# A minibinder interface on a bacterial cyclic nucleotide-binding domain-containing protein

Target sequence: MRGAPVKALQRVPLFADLTKREVQQIARLFKERRFSSGETVIKEGSGGAAFFVIESGEATVFIRGKKHTTLKPDDYFGEIALIDEGTRMATITATSALVCYGLTFWDFRPLVEANGVIGWKLLQRMAKMLRDTRKE

Starting binder sequence: MSKETAKRLKELFKIMKEVLDMGYFRLAKFAFDFGKKVYKKNKGDDKEENEEFDRRFAEFEAKLEAAERRRQ

Co-folded model of the target and the binder:
């Protein structure tokens, strides 16, 4: 099966305004990533530009060294990384054998540029999400 | 160009301003590049419309360049 599971992507707020067919196009851009238990997926302070959806296994989010939450199948992390070059605010460590699907800015950009309707919808959603996140 | 495309480009300028004001340079730059490509692909022969959009893109490009210098 190519790409990330469409069902999981449909839960992602960034993709909320996309049709199922549009989500399917994006799903094909995701690349499978595999991690062993204990392996770091994202390191706090790094400049990584990857967004992930968990397929199987578990990962733990650490903020300033403290366990914050656990990511399970169909959870996602890092959708802001597709938007902003900022450093990562959290470290994510695999706590089991982990299979996930990742998408980088380099993979995402050509699709949006080639499909104007997807581009408009995503830009509007991104602006809304950032507004809601910043509050004030 | 079509009325729908012109409307979407005008809304894009609002989005670009909002995200740049919030400090999200990468998104503002991405939106600008996207809009510029859409405009060039759909640009027609309406001189007044072309001059308005050319001015707005040039003005925002200057804002992006200024913001880029502050980030470095």
């Amino acid at each position: 099966m190519r790409g990330a599971p469409v069902k999981a992507l449909q839960r992602v707020p960034l993709f909320a305004d996309l049709t199922k067919r549009e989500v399917q196009q994006i799903a094909r851009l995701f690349k499978e990533r595999r991690f062993s238990s204990g392996e770091t997926v994202i390191k706090e302070g790094s400049g990584g530009a990857a967004f992930f959806v968990i397929e199987s296994g578990e990962a733990t989010v650490f903020i300033r060294g403290k366990k914050h939450t656990t990511l399970k199948p169909d959870d996602y992390f890092g959708e802001i990384a597709l938007i902003d070059e900022g450093t990562r605010m959290a470290t994510i460590t695999a706590t089991s054998a982990l299979v996930c699907y990742g998408l980088t800015f380099w993979d995402f950009r050509p699709l949006v540029e080639a499909n104007g309707v997807i581009g408009w919808k995503l830009l509007q959603r991104m602006a809304k999400m950032l507004r809601d996140t910043r509050k004030e | 160009m079509s009325k729908e495309t012109a409307k979407r480009l005008k809304e894009l300028f609002k989005i670009m301003k909002e995200v740049l004001d919030m400090g999200y340079f990468r998104l503002a730059k991405f939106a600008f590049d996207f809009g510029k490509k859409v405009y060039k692909k759909n640009k027609g022969d309406d001189k007044e419309e072309n001059e308005e959009f050319d001015r707005r893109f040039a003005e925002f490009e200057a804002k992006l360049e200024a913001a880029e210098r502050r980030r470095q």

The site centres on a target helix carrying Trp120, Leu123, Met126, Ala127 and Leu130, followed by the basic Arg131 and Arg134. Beside it lie the target's Phe105, Arg109, Val112 and Glu113, and an acidic loop bearing Asp84 and Glu85. The 72-residue binder meets this surface mainly with its first two helices and the loop between them.

All structures and binding effects here are computed estimates, and none has been tested by experiment.

## The first helix and the connecting loop

Round 1 mutates binder glutamate 11 to aspartate, and the predicted interaction keeps about the strength of the starting design, which remains the incumbent, or best design so far. Glu11 hydrogen bonds to target Gln124, while the shorter Asp11 rests against Trp120 instead. That hydrogen bond appears to be dispensable.

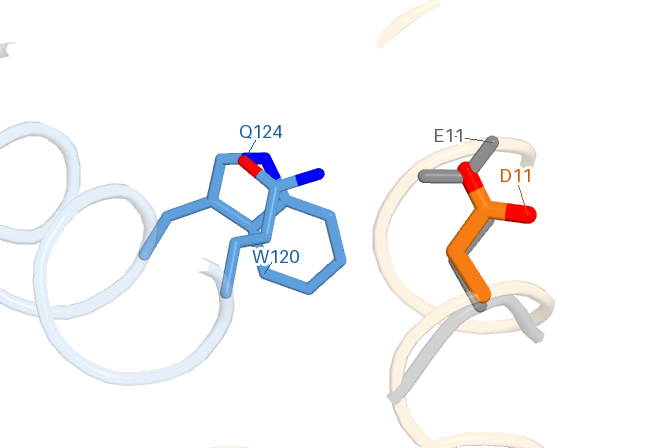
Glutamate 11 to aspartate beside target Trp120 and Gln124, with the old side chain gray, the new one orange and target residues blue. Throughout, dashed lines are the polar contacts of just the one model drawn; the text counts only contacts that most of the models share.

In round 2, mutating valine 19 to leucine and tyrosine 24 to aspartate is expected to weaken binding. In the incumbent, Val19 meets target Ala127, and the loop residue Tyr24 lies against Asp84, Leu130 and Arg134. The variant cannot be placed reliably. Crowding at Ala127 and repulsion from Asp84 are both plausible, but the pairing cannot separate them.

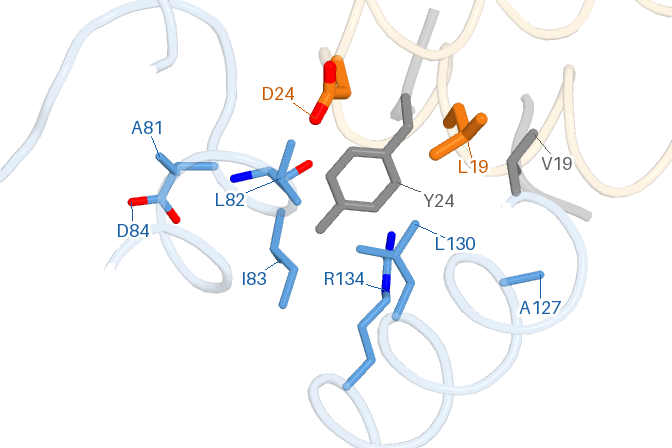
Valine 19 to leucine and tyrosine 24 to aspartate, near target Asp84, Ala127, Leu130 and Arg134.

When round 3 changes tyrosine 24 to serine, modelled binding strengthens, and the variant becomes the incumbent. The ring's contacts give way to a hydrogen bond with the backbone of target Ile83, while binder Val19 gains Leu130 and Phe30 gains Phe108. A small hydroxyl side chain probably lets the loop settle closer.

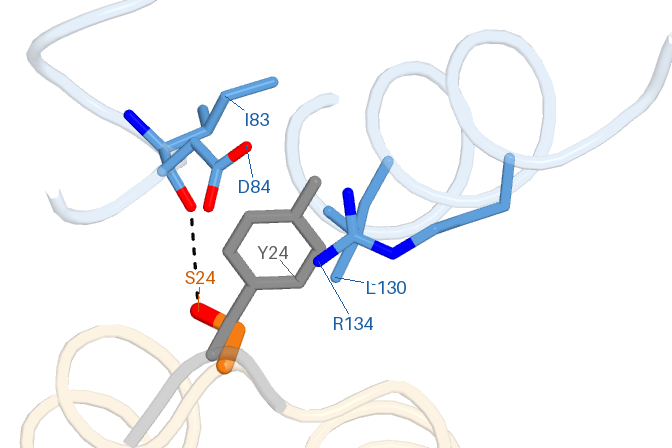
Tyrosine 24 to serine, with target Ile83, Asp84, Leu130 and Arg134.

## The hydrophobic centre and its rim

Once round 4 changes phenylalanine 34 to leucine, predicted affinity is about the same, and the incumbent stays. On the second helix, Phe34 spans target Val112, Gly116, Gly119, Trp120 and Leu123, whereas Leu34 reaches only Gly119. New packing by binder Ile15 and Leu27 may compensate.

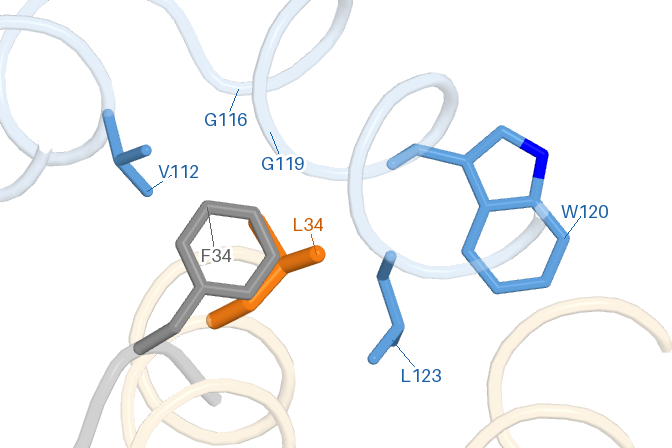
Phenylalanine 34 to leucine, among target Val112, Gly116, Gly119, Trp120 and Leu123.

Round 5 mutates methionine 22 to asparagine, and the computed interaction loses strength against the incumbent. At the end of the first helix, Met22 lies against target Leu130 and Arg131. Asn22 keeps Leu130 and the backbone hydrogen bond to Arg134, but its packing shifts from Arg131 to Arg134. A short amide probably covers these side chains' carbon atoms less well.

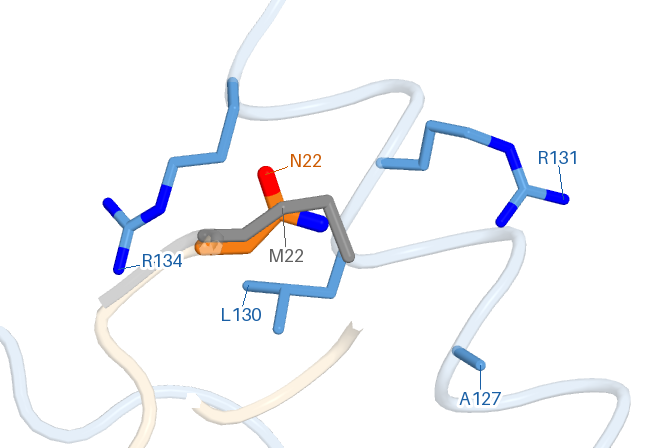
Methionine 22 to asparagine, facing target Leu130, Arg131 and Arg134.

In round 6, phenylalanine 30 to leucine is expected to improve binding, and it is carried forward. Both residues reach from the second helix to target Phe105, Val112 and Leu123, but leucine exchanges Phe108 for Arg109. The smaller hydrophobic side chain may fit more comfortably. The gain comes even though binder Asp33 loses its salt bridge with Arg109 and now sits near the acidic Glu113.

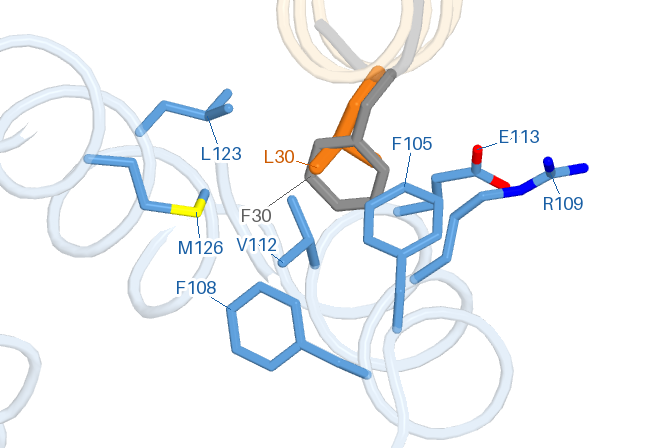
Phenylalanine 30 to leucine, among target Phe105, Phe108, Arg109, Val112 and Leu123.

When round 7 changes methionine 22 to glutamine and aspartate 33 to asparagine, predicted binding holds roughly level, and neither is kept. Gln22 retains target Leu130 and Arg134 but loses Arg131. Asn33 only grazes Glu113 and removes the like-charge pairing. A loss and a gain may cancel, or both mutations may be neutral.

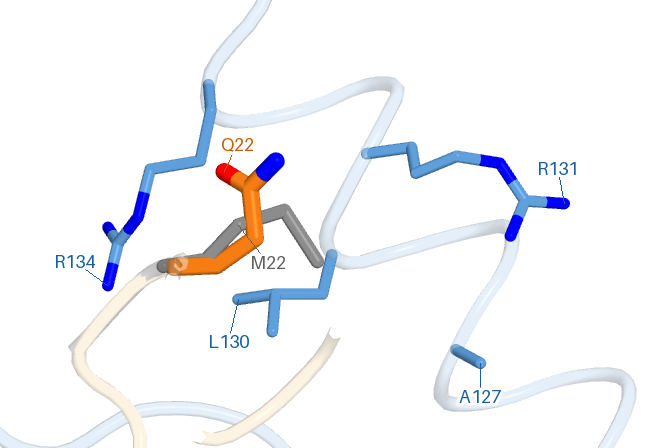
Methionine 22 to glutamine, beside target Leu130, Arg131 and Arg134.

Once round 8 changes methionine 22 to leucine and lysine 37 to asparagine, computed affinity is higher, and both join the incumbent. Leu22 preserves methionine's contacts with target Leu130, Arg131 and Arg134. Asn37 replaces a salt bridge to Glu113 with a hydrogen bond to its backbone, and binder Ser24 and Leu27 now also touch Leu130. Closer packing there may help, though neither mutation can be credited alone.

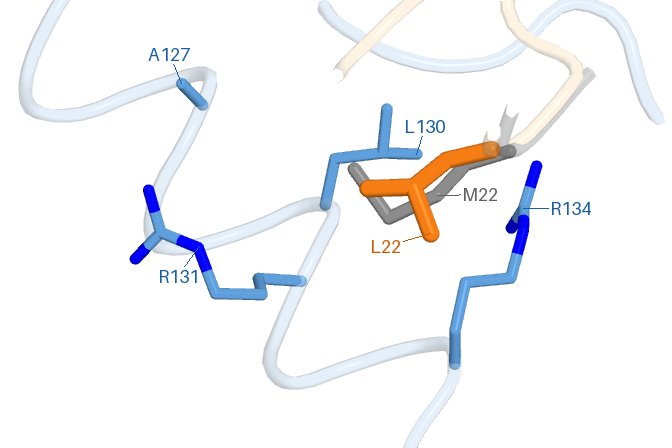
Methionine 22 to leucine, beside target Leu130, Arg131 and Arg134.

Round 9 mutates aspartate 33 to glycine, and the predicted interaction gains strength, giving a new incumbent. Asp33 presses its negative charge against target Glu113, which Gly33 scarcely reaches. Relief of that repulsion is a likely contributor. Asparagine also removes the charge but brings no net gain in its pairing in round 7, so shedding bulk may matter too.

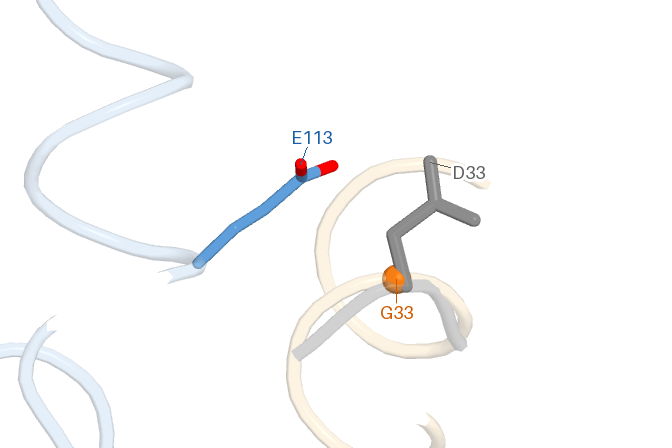
Aspartate 33 to glycine, opposite target Glu113.

## The charged edges and the Trp120 patch

In round 10, arginine 26 to glutamate is expected to weaken binding. Early in the second helix, Arg26 hydrogen bonds to the backbone of target Ala81 and lies along Glu85 and Phe105. Glutamate cannot donate that bond, loses Phe105 and brings a like charge to Glu85, which together probably explain the decline.

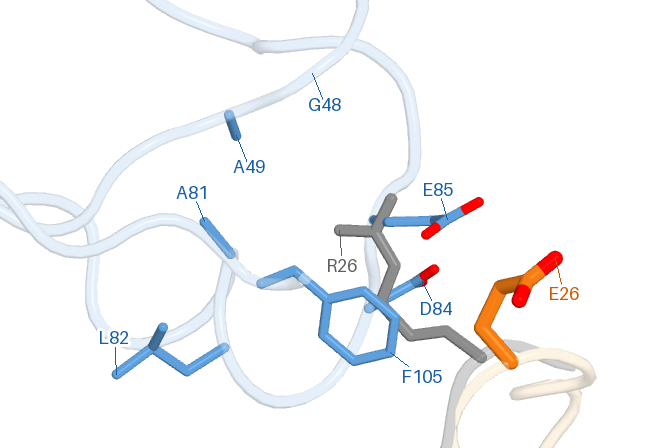
Arginine 26 to glutamate, near target Ala81, Asp84, Glu85 and Phe105.

When round 11 changes arginine 8 to phenylalanine and phenylalanine 25 to lysine, modelled binding weakens sharply. Position 8 on the first helix still touches target Trp120, and position 25 on the second still touches Glu85. The contacts do not explain so large a loss, and neither mutation is isolated.

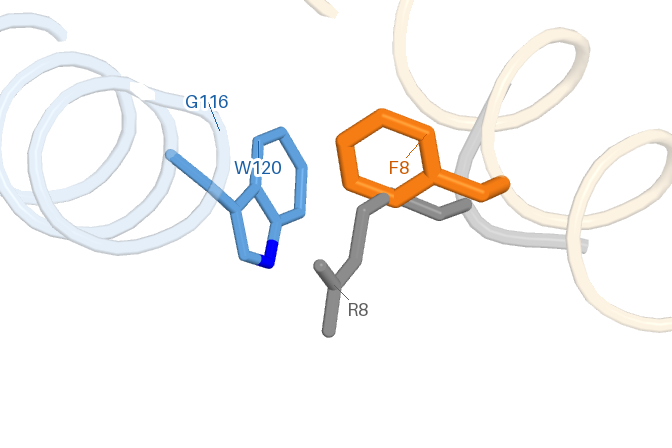
Arginine 8 to phenylalanine, with target Gly116 and Trp120.

Once round 12 changes phenylalanine 34 to arginine, predicted affinity is far lower. Arg34 hydrogen bonds to the backbones of target Val112, Ala114 and Gly116, but loses the ring's contact with Leu123, and binder Leu30 also comes away from Leu123. Since leucine is tolerated here in round 4, the likely problem is a charge in a nonpolar site, a cost the new bonds fail to repay.

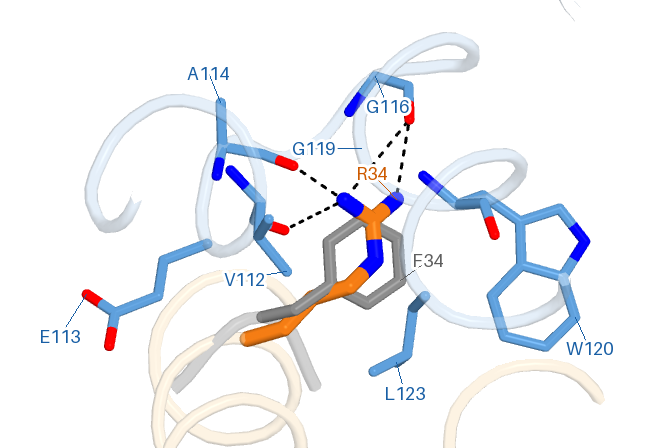
Phenylalanine 34 to arginine, among target Val112, Ala114, Gly116, Trp120 and Leu123.

Round 13 mutates glutamate 11 to lysine and leucine 12 to lysine, and the computed interaction loses much of the incumbent's strength. Both original residues rest against target Trp120, and the variant has no dependable bound position. Losing leucine's nonpolar cover is a reasonable suspect, but the charge reversal at position 11 could also contribute.

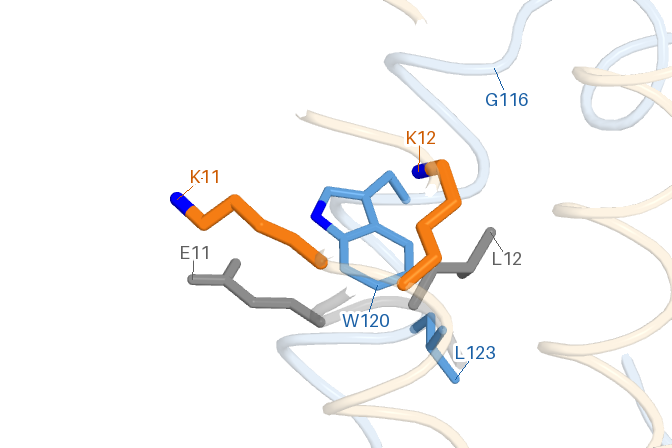
Glutamate 11 to lysine and leucine 12 to lysine, near target Gly116, Trp120 and Leu123.

In round 14, glutamate 18 to arginine is expected to weaken binding. On the first helix, Glu18 lies against target Arg131 and forms a salt bridge with it. Arg18 puts two positive charges together instead, presumably turning attraction into repulsion.

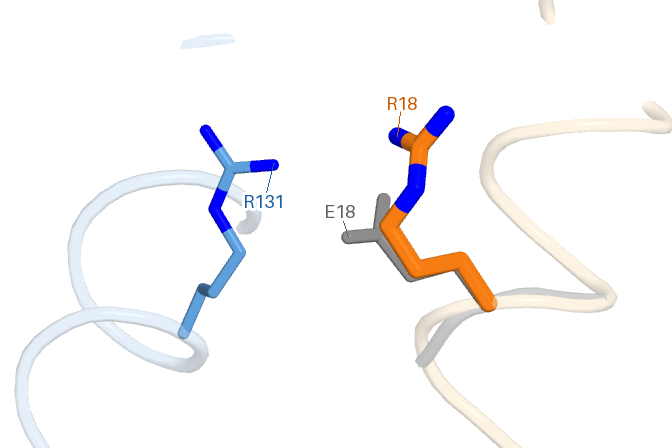
Glutamate 18 to arginine, opposite target Arg131.

## The start of the second helix and the adjoining loop

When round 15 changes leucine 27 to histidine, predicted binding weakens greatly. Leu27 nestles among target Ile83, Met126 and Leu130, all nonpolar. The variant's placement is too uncertain to give contacts, but a rigid, polar ring probably suits this pocket poorly.

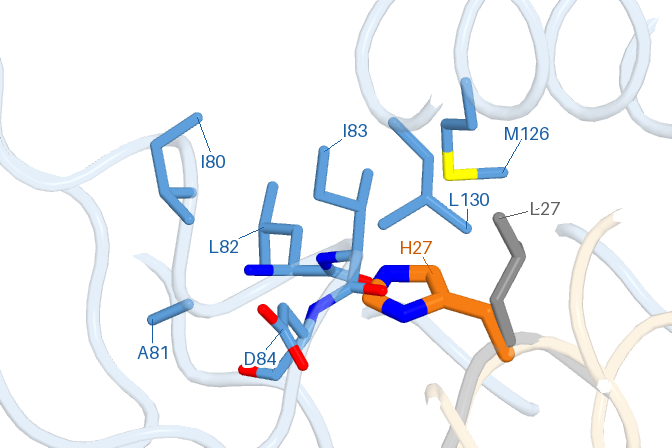
Leucine 27 to histidine, laid onto the earlier design's pose, with target Ile83, Met126 and Leu130.

Once round 16 changes phenylalanine 25 to tyrosine, computed affinity is essentially unchanged, and the incumbent stays. Phe25 leans on target Glu85, while Tyr25 only brushes it, and binder Asn37 adds packing against Glu113. The ring's exact fit here seems to matter little.

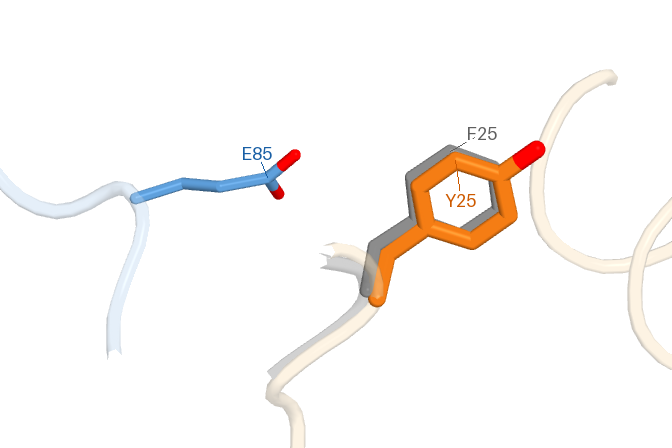
Phenylalanine 25 to tyrosine, beside target Glu85.

Round 17 mutates leucine 30 back to phenylalanine, and the predicted interaction is far weaker than the incumbent's. The ring keeps target Phe105, Arg109 and Leu123 but loses Val112, Glu113 and Met126, while binder Leu27 parts from Leu130. This agrees with round 6 and suggests that the extra bulk disturbs how the helix sits.

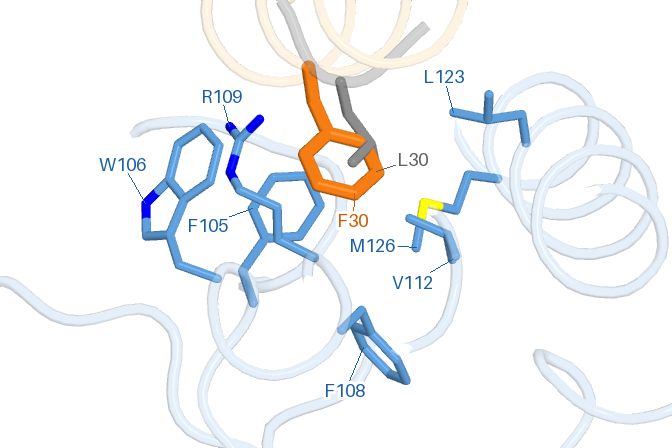
Leucine 30 to phenylalanine, among target Phe105, Arg109, Val112, Leu123 and Met126.

When round 18 changes serine 24 to aspartate, modelled binding falls steeply. Asp24 still touches target Leu130, but loses the hydrogen bond to the Ile83 backbone and brings a negative charge close to Asp84 and Glu85. Both effects probably count, and the same aspartate may have contributed to the loss in round 2.

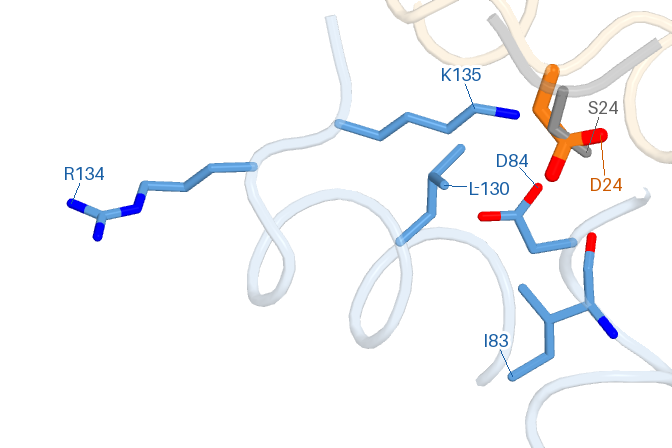
Serine 24 to aspartate, with target Ile83, Asp84, Leu130 and Arg134.

## The whole interface

The best design is the incumbent from round 9. It carries methionine 22 to leucine, tyrosine 24 to serine, phenylalanine 30 to leucine, aspartate 33 to glycine and lysine 37 to asparagine. It is predicted to bind far better than the starting design, with a confidently modelled interface.

Final binder sequence: MSKETAKRLKELFKIMKEVLDLGSFRLAKLAFGFGKNVYKKNKGDDKEENEEFDRRFAEFEAKLEAAERRRQ

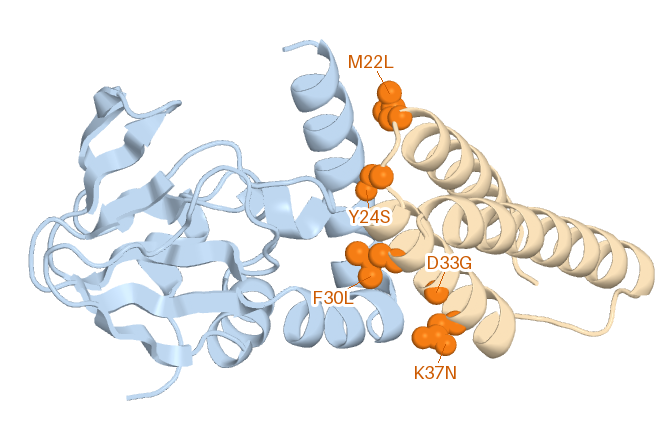
The final complex, with the target pale blue, the binder pale orange and side chains that differ from the start as orange spheres.

The predictions favor a nonpolar core on the binder's second helix: leucine at 27 against target Ile83, Met126 and Leu130, leucine in preference to phenylalanine at 30, and phenylalanine or leucine at 34. On the first helix, the best design covers target Trp120 with Arg8, Glu11, Leu12 and Ile15, though their separate contributions are unresolved. Position 22 does well with leucine or methionine beside target Leu130 and Arg131.

Around that core, the predictions favor a small hydrogen-bonding serine at 24, arginine at 26 beside the target's acidic loop, and glutamate at 18 opposite Arg131. Glycine is preferred to aspartate at 33, while asparagine at 37 is supported only together with Leu22. They argue against polar or charged residues at 27 and 34, even when new hydrogen bonds form, against acids at 24, 26 and 33, and against a positive charge at 18.